Designing a minibinder for a Spirosoma uracil DNA glycosylase

The target is a uracil DNA glycosylase superfamily protein from Spirosoma.

Target sequence: MQEPFFEPWVGENYPSQAPKILVLGESHYGKPEWYTPAFTQYVVKDWALCQKGSSPFFTKIAKILLGKPYEWISLEEEHKLWNRVAFYNYVQQFVGDGPRMRPTPEMWAEAEEALDYVIAQLTPDIVIVTGKELGYHVGTFEKKYTGPAKFCYWTHPSARAFKKEDAVKAFDEAKNNYAK

Starting binder sequence: SLLLDDPDMFVFELVGPDDPDNQDDVLQDIGHMLEIVKEKDLVFVTSWVSVEDIDGGDTTIQTFIKRKRQ

Modelled complex:
Amino acid sequence: MQEPFFEPWVGENYPSQAPKILVLGESHYGKPEWYTPAFTQYVVKDWALCQKGSSPFFTKIAKILLGKPYEWISLEEEHKLWNRVAFYNYVQQFVGDGPRMRPTPEMWAEAEEALDYVIAQLTPDIVIVTGKELGYHVGTFEKKYTGPAKFCYWTHPSARAFKKEDAVKAFDEAKNNYAK
Amino acid sequence: SLLLDDPDMFVFELVGPDDPDNQDDVLQDIGHMLEIVKEKDLVFVTSWVSVEDIDGGDTTIQTFIKRKRQ
């Protein structure tokens, strides 16, 4: 196990939740001068809590986890959701300037050790996995994982292939089957 | 923040505006943007479209860059 370089976002209300939900993204992209342990905190504050903008990645996830996949949610509802969950990106280095740059095998191997550490520390009941390539790597980890957490696999929420009904179904299954 | 070099810049992302299955989410994202623009008294500067290959599919991302009026 190895502590992640990027400190996970842990919502202030995460410890009191049932189920405890960890949301996994794939990768951070950015300039070398942004490479800091706090980077994920800035990402969540800026785009999930909308302090410097917004991103549909965070809004779509929030709607599904709130049980409102087909409804508009307010900024307040979205902010409350992100204060209930944990979030981090699996890959622990900046991959490059943009998402067409892909993680290296070494980055994927480093990420697996970090996930093991994060699950041990946060004890999530459900892990939401957001992306097909991410799901391949996390699925390999899950095959040797012996803990109680349920893994819920989605396509990437910003991808054209993302089907909200499939994500909802996978999440409902995880909610019905996690260790209560 | 990712925009540490410009304290007055705000960036709003839209994904899949041409996908009919995504239209309600795009409209909600526009609504949140307009609420923030009004609350913070922002001025629209520019927007552009980029295409990212996310998870093997085509995705259109629009970035709106906002500056406070001086």
């Amino acid at each position: 196990m190895q502590e992640p370089f990027f400190e996970p976002w842990v919502g202030e209300n995460y410890p009191s939740q049932a189920p405890k939900i960890l949301v996994l993204g794939e990768s951070h992209y950015g300039k070398p001068e942004w490479y800091t342990p706090a980077f994920t905190q800035y990402v969540v504050k800026d785009w999930a809590l909308c302090q410097k903008g917004s991103s549909p990645f965070f809004t779509k996830i929030a709607k599904i986890l709130l049980g409102k996949p087909y409804e508009w949610i307010s900024l307040e509802e979205e902010h409350k959701l992100w204060n209930r969950v944990a979030f981090y990106n699996y890959v622990q280095q900046f991959v490059g300037d943009g998402p067409r740059m892909r993680p290296t095998p070494e980055m994927w191997a480093e990420a697996e050790e970090a996930l093991d550490y994060v699950i041990a520390q946060l004890t999530p009941d459900i892990v939401i996995v957001t992306g097909k390539e991410l799901g391949y790597h996390v699925g390999t980890f899950e095959k040797k994982y012996t803990g109680p957490a349920k893994f819920c696999y989605w396509t990437h929420p910003s991808a054209r292939a993302f089907k909200k009904e499939d994500a909802v179904k996978a999440f409902d299954e995880a909610k019905n089957n996690y260790a209560k | 923040s990712l925009l540490l070099d410009d304290p007055d810049m705000f960036v709003f992302e839209l994904v899949g505006p041409d996908d009919p299955d995504n239209q309600d989410d795009v409209l909600q994202d526009i609504g949140h943007m307009l609420e923030i623009v009004k609350e913070k008294d922002l001025v629209f500067v520019t927007s552009w479209v980029s295409v990212e290959d996310i998870d093997g599919g085509d995705t259109t991302i629009q970035t709106f860059i906002k500056r406070k009026r001086q």

Nothing here is measured in an experiment: every structure and every effect on binding is a model's prediction.

The first step makes V11T+L14M+N22G+D29Y in the starting binder. The backbone of V11 hydrogen-bonds to target W47, K52 and S54, N22 bonds to target K60, and L14 and D29 graze target P56. Does this variant bind more tightly or more loosely? More loosely, by prediction, so the starting binder remains the current lead. The variant has no reliable placement on the target. Its first strand and its helix both change, so no single replacement can be blamed.

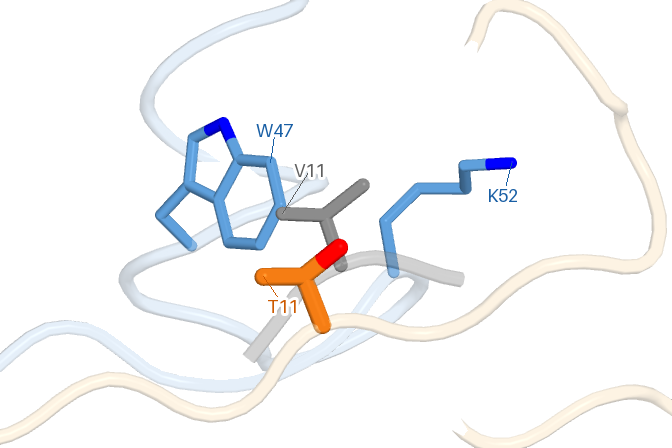
V11T near target W47 and K52, with the old side chain gray, the new one orange and target residues blue. Dashes in these pictures mark polar contacts in a single prediction; the text goes by what most predictions agree on, which may be fewer bonds.

Binder S1 has no lasting contact, while F12, in the first strand, rests against target G53 and S54. Does binding survive S1I+F12Y intact? No, it is predicted to weaken, and the binder's position becomes uncertain. Tyrosine's hydroxyl may fit poorly against the target loop, though the isoleucine could also contribute.

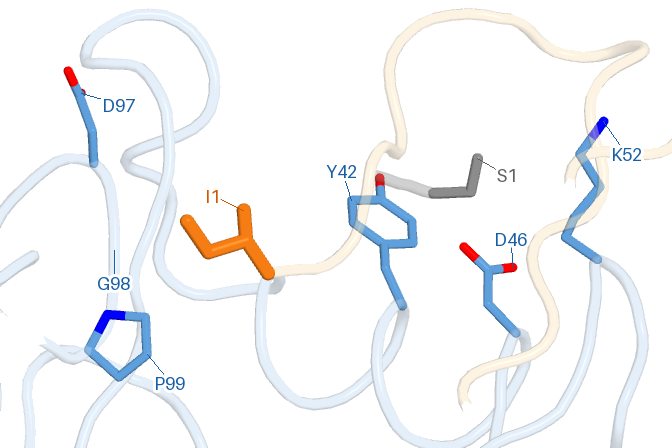
S1I laid onto the earlier pose, with target residues including Y42, D46 and K52.

F12K alone changes that same ring over target G53 and S54. Tighter or looser binding? Much looser in the model, with no dependable pose. Glycine leaves the target backbone exposed, and a flat, nonpolar ring probably covers it better than a flexible, charged lysine.

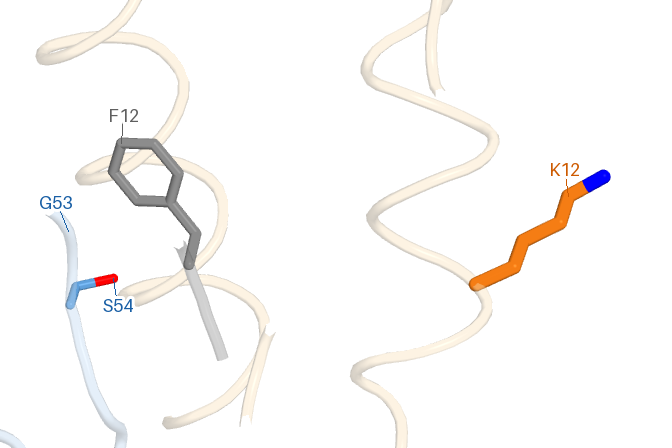
F12K laid onto the earlier pose, beside target G53 and S54.

Binder L14 only brushes target P56. Q28, on the helix, lies against target W72 and I73 and hydrogen-bonds to the I73 backbone. Is L14Q+Q28H a gain, a loss or neutral? A predicted gain, and it becomes the current lead. H28 keeps the backbone bond and packs against target K63 and W72, while binder D24 gains a hydrogen bond to W72. Q14 still barely reaches the target. Histidine's polar ring plausibly suits a site offering both packing and hydrogen bonding, but neither replacement is tried alone.

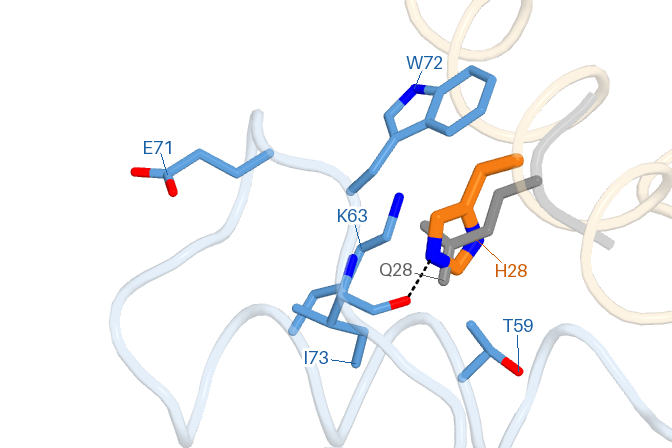
Q28H with target K63, W72 and I73.

Binder V11 leans on target W47 and pairs its backbone with target K52 and S54. Would you keep V11F or drop it? Drop it; computed binding suffers. F11 retains these contacts, but on the helix D24 loses its bond to target W72 and L27 loses its packing there. The larger ring may nudge the whole binder out of place.

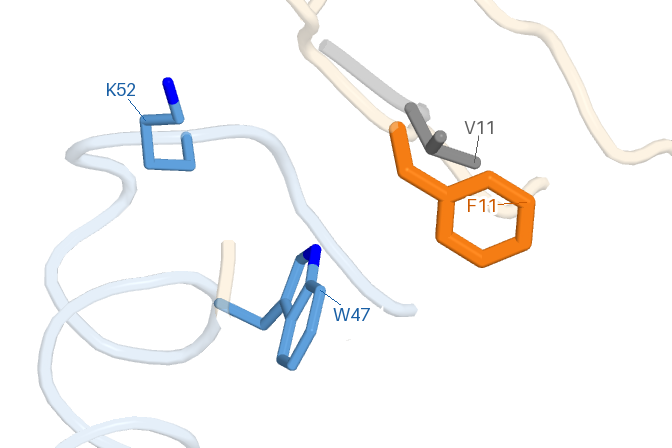
V11F beside target W47 and K52.

In the current lead, F12 covers target G53, and D24 both touches and hydrogen-bonds to target W72. Does F12A+D24P bind more tightly or more loosely? Far more loosely, the model says, and it finds no convincing arrangement. Alanine removes the ring, while proline removes a hydrogen-bonding side chain and constrains the helix backbone. Either could be responsible.

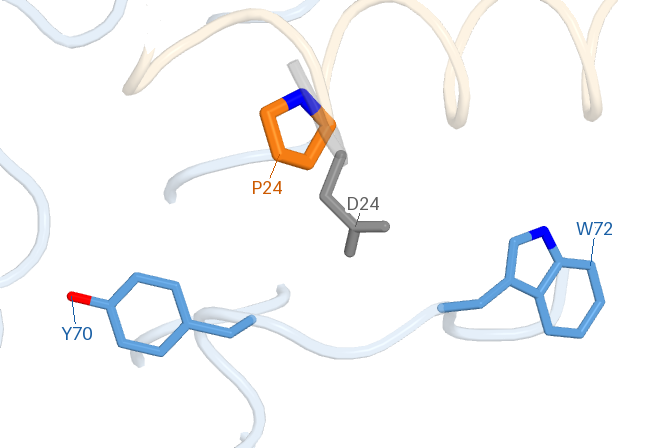
D24P near target Y70 and W72.

L4, in the binder's opening loop, makes only glancing contact with target W34. Does binding survive L4G intact? Yes, and it is predicted to improve, so G4 joins the current lead. The glycine also just grazes W34, and the contacts do not explain the gain. Extra flexibility may help the loop settle.

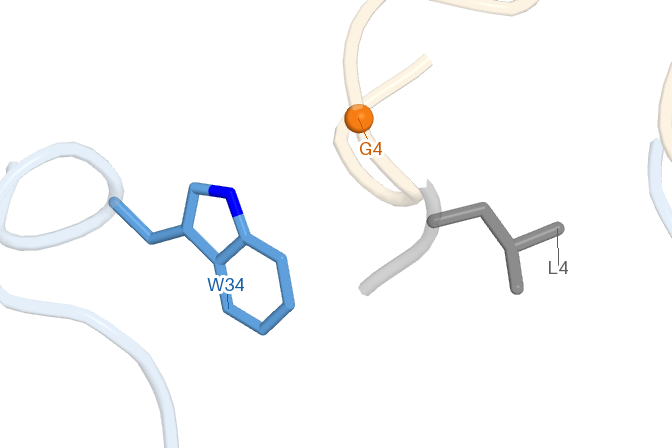
L4G near target W34.

Binder H32 hydrogen-bonds to the backbone of target I73 and rests on target L75, while V11 still sits against target W47. Tighter or looser after V11F+H32R? Looser, as modelled, and the pair is discarded. R32 keeps histidine's contacts and adds a salt bridge to target E78, but binder D24 again loses its bond to target W72. Since V11F is unfavorable alone, it is the likelier cause.

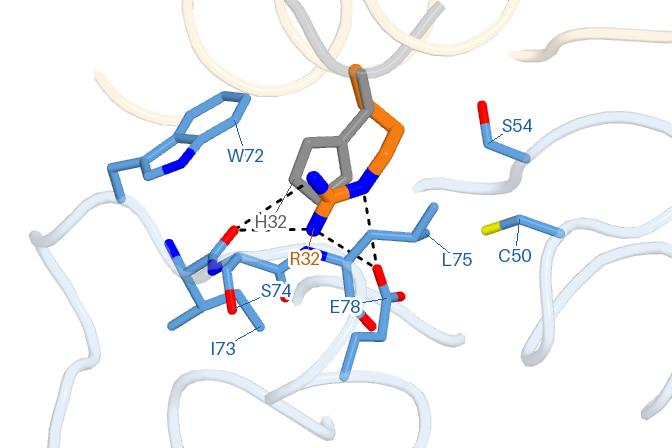
H32R with target I73, L75 and E78.

Binder F10 lies along target Q51 and K52, and D25 on the helix forms salt bridges with target K60, K63 and K164. Is F10I+D25E a gain, a loss or neutral? A large predicted loss, with no trustworthy pose. Glutamate preserves the charge but may overreach the lysine cluster, and isoleucine lacks the ring's broad face. Their effects cannot be separated.

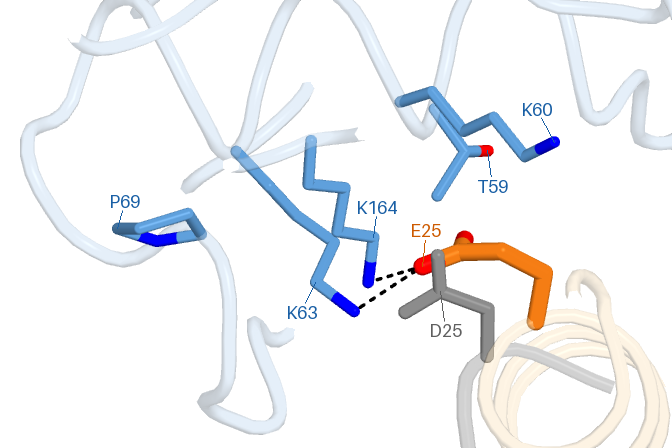
D25E among target K60, K63 and K164.

V11F comes up alone again, now in the lead carrying G4, where valine contacts target W47, K52 and S54. Would you keep it or drop it? Drop it; predicted binding suffers badly. F11 touches W47 but no longer pairs with S54, and binder D24 leaves target W72 for K63 and K164. Once more, bulk here seems to disturb the helix as well as the strand.

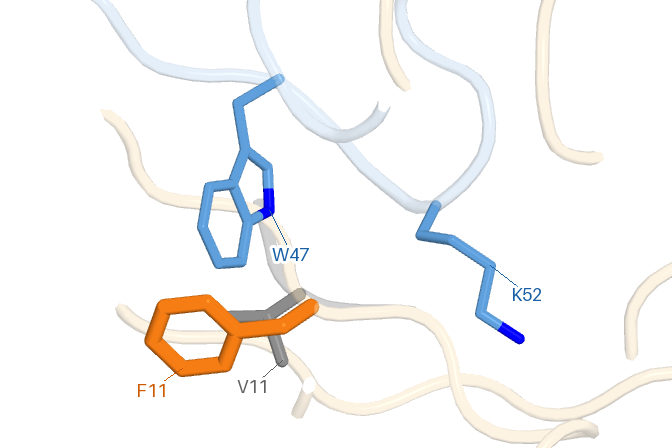
V11F with target W47 and K52.

Binder F12 covers target G53 and S54, N22 bonds to target K60, D24 bonds to target W72, and D29 skims target P56 and T59. Does F12V+N22K+D24E+D29E bind more tightly or more loosely than the current lead? Far more loosely in the prediction, which cannot place it with confidence. Losing the ring and putting a positive charge near K60 are both plausible causes.

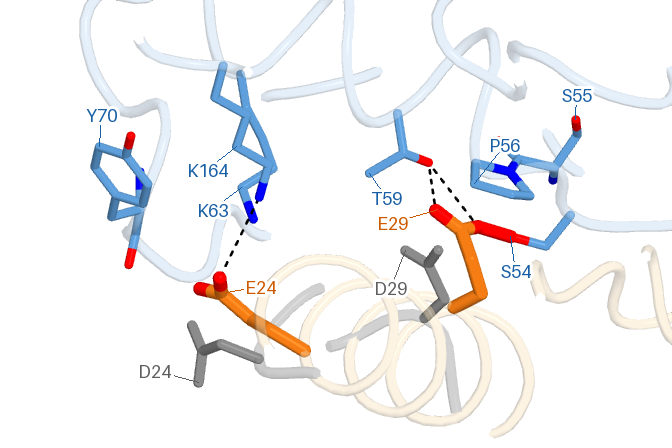
D29E and D24E, with target residues including P56, T59, K63 and Y70.

E52, in the binder's second strand, is at the edge of target P99, and G57, in the third, barely meets target S158, A159 and R160. Does binding survive E52S+G57N intact? No, it weakens in the model. S52 remains marginal, while N57 bonds to the S158 backbone and packs on A159, so the contacts do not account for the decline. The turn may need glycine's flexibility, or the lost negative charge may matter near target R100.

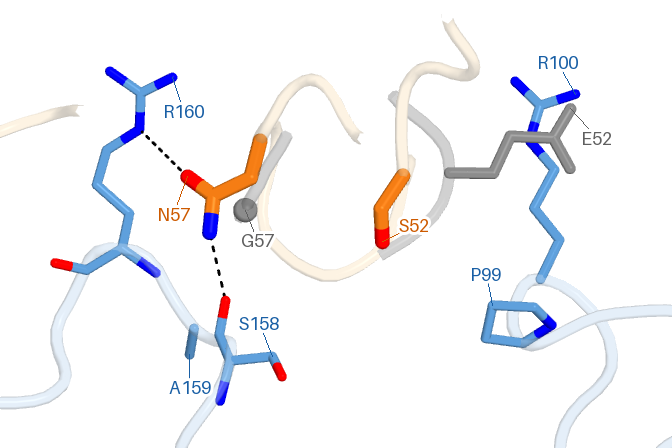
G57N and E52S with target P99, R100, S158, A159 and R160.

Binder F10 and F12 line the target loop from Q51 to S54, E13 hydrogen-bonds to target S54 and S55, and D24 bonds to target W72. Tighter or looser after F10L+F12E+E13Q+D24I? Much looser by computation, with the pose left unresolved. Stripping both rings and the D24 bond together probably removes too much support.

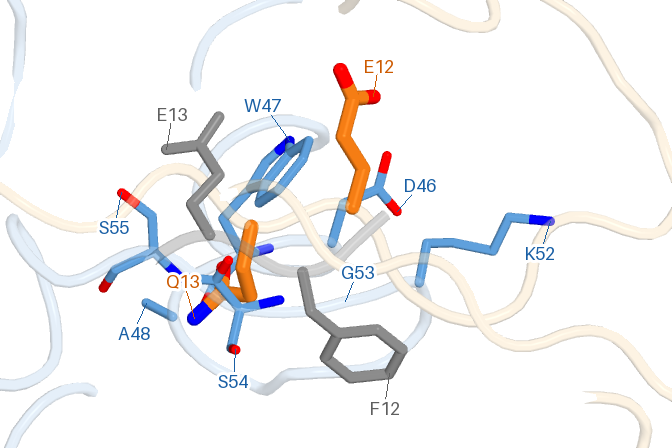
E13Q and F12E laid onto the earlier pose, near target W47, G53, S54 and S55.

Binder D8 hardly touches target K52, V11 contacts target W47, K52 and S54, V15 rests on target P56 and S158, and H32 meets target I73 and L75. Is D8F+V11Q+V15T+H32R a gain, a loss or neutral? A large predicted gain, and all four replacements enter the current lead.

The pose shifts, and the first strand appears to slide by two residues. F8 now packs on target K52, as F10 did, and F10 takes over target G53 from F12. Binder M9 assumes the old role of V11, while Q11 pairs with target S54 and T15 has no steady contact. Binder L2 reaches target W47, the backbones of G4 and D5 bond to target K52, and R32 forms a salt bridge with target E78. The new alignment may be what helps, since it preserves the pattern of rings while engaging the opening loop, but no replacement earns the credit alone.

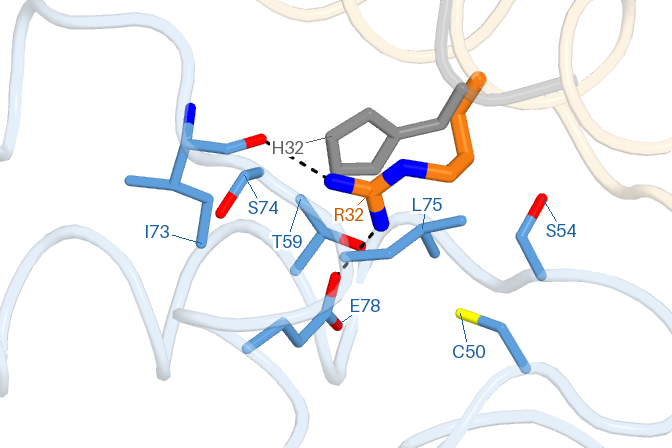
H32R beside target I73, L75 and E78.

In this arrangement, binder D6 only grazes target K52, and F10 covers target G53. Would you keep D6N+F10A or drop it? Drop it; binding is expected to suffer greatly, and no clear pose emerges. The result echoes the earlier F12 replacements and suggests that G53 needs its covering ring, although D6N may share the blame.

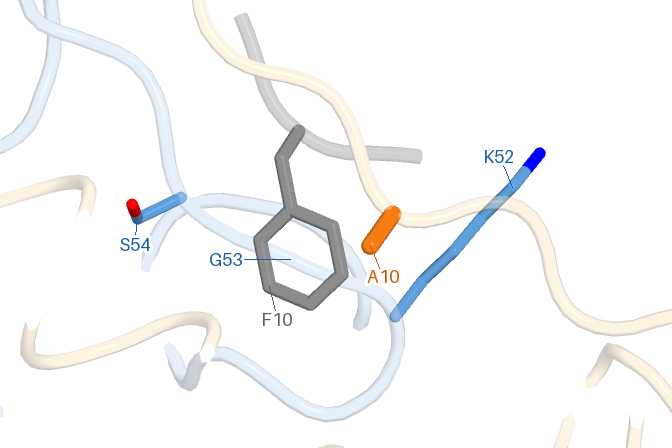
F10A near target K52, G53 and S54.

Binder Q11 pairs its backbone with target S54. Does Q11F bind more tightly or more loosely than the current lead? Far more loosely, by prediction. F11 keeps the pairing and packs on target W47, but binder M9 loses its backbone bond to W47 and D5 its bond to target K52. In either alignment, phenylalanine here seems to reach W47 at the expense of other contacts.

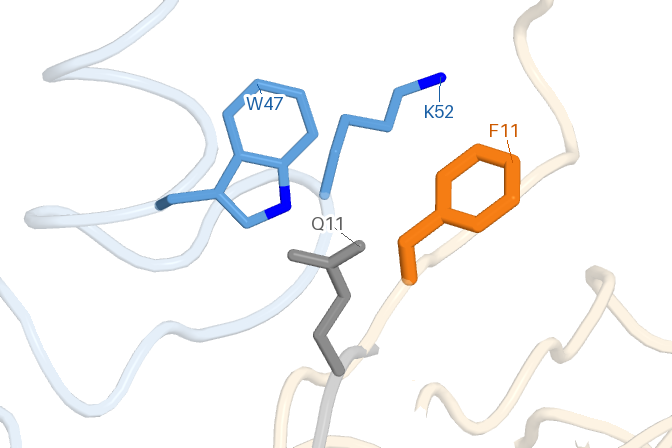
Q11F near target W47 and K52, with the old binder laid onto the new pose.

G56, in the loop after the binder's second strand, has no persistent target contact. Does binding survive G56P intact? No, the model has it weakening sharply. The proline packs on target H156 and binder D53 gains a salt bridge to target R100, but binder M9 stops packing on target W47 and P17 leaves target S158 and F162. A stiffer turn may tilt the binder away from these sites.

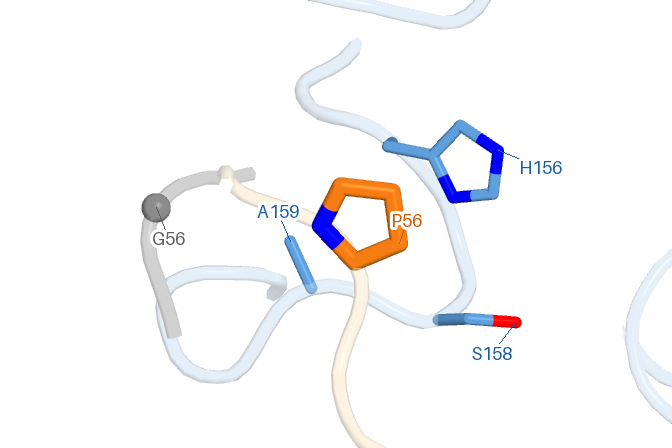
G56P near target H156, S158 and A159, with the old binder laid onto the new pose.

Binder F12 now lacks a steady contact and D29 skims target P56 and T59, while I54 packs on target H156, S158 and A159, and D58 forms a salt bridge with target R100. Tighter or looser after F12P+D29E+I54M+D58R? Much looser in the model, with no reliable placement. Proline could disrupt the strand, and arginine would put like charges together at R100, but the causes cannot be untangled.

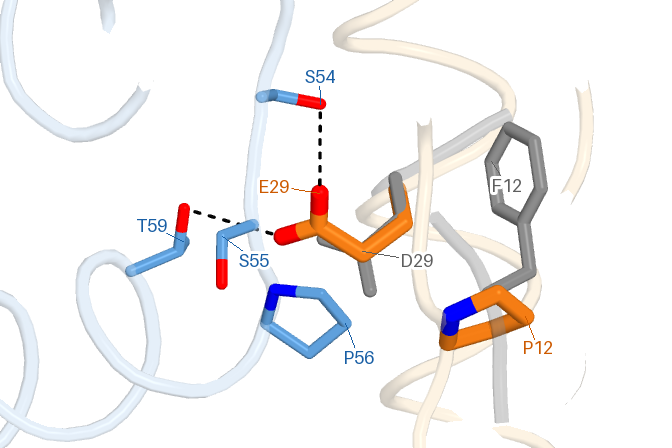
D29E and F12P with target S54, S55, P56 and T59.

The best design overall carries L4G+D8F+V11Q+L14Q+V15T+Q28H+H32R. It is predicted to bind far better than the starting binder, and its interface is modelled with confidence.

Final binder sequence: SLLGDDPFMFQFEQTGPDDPDNQDDVLHDIGRMLEIVKEKDLVFVTSWVSVEDIDGGDTTIQTFIKRKRQ

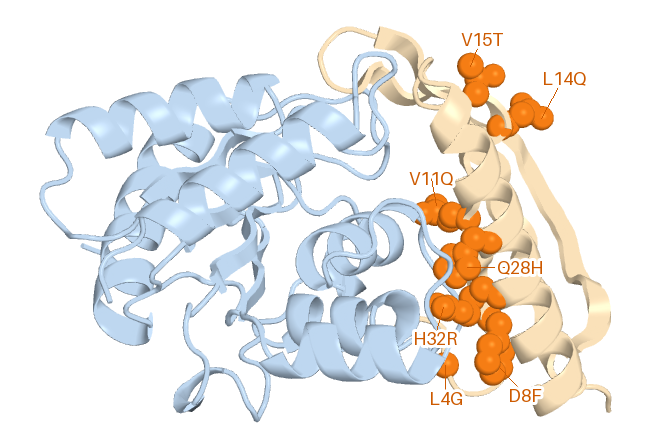
The final complex, with the target pale blue, the binder pale orange and side chains that differ from the start as orange spheres.

The predictions favor a binder strand that pairs with the target backbone at K52 and S54, here through M9 and Q11. Phenylalanines at binder positions 8 and 10 lie over target K52 and G53, and nonpolar L2, L3 and M9 gather around target W47. Along the helix, the favored design has D24 bonding to target W72, a short acidic D25 among target K60, K63 and K164, a polar ring at 28 against W72, and a long basic R32 reaching target E78. At the far turn, it keeps nonpolar I54 on target H156, acidic D58 by target R100, and glycines at 56 and 57. Many of these preferences rest on contacts or combined replacements, so they are tentative.

The predictions argue most directly against phenylalanine at binder position 11, proline at 56, and giving up the ring over target G53. They favor preserving the fit of strand, helix and turn together over adding a local contact that displaces the rest.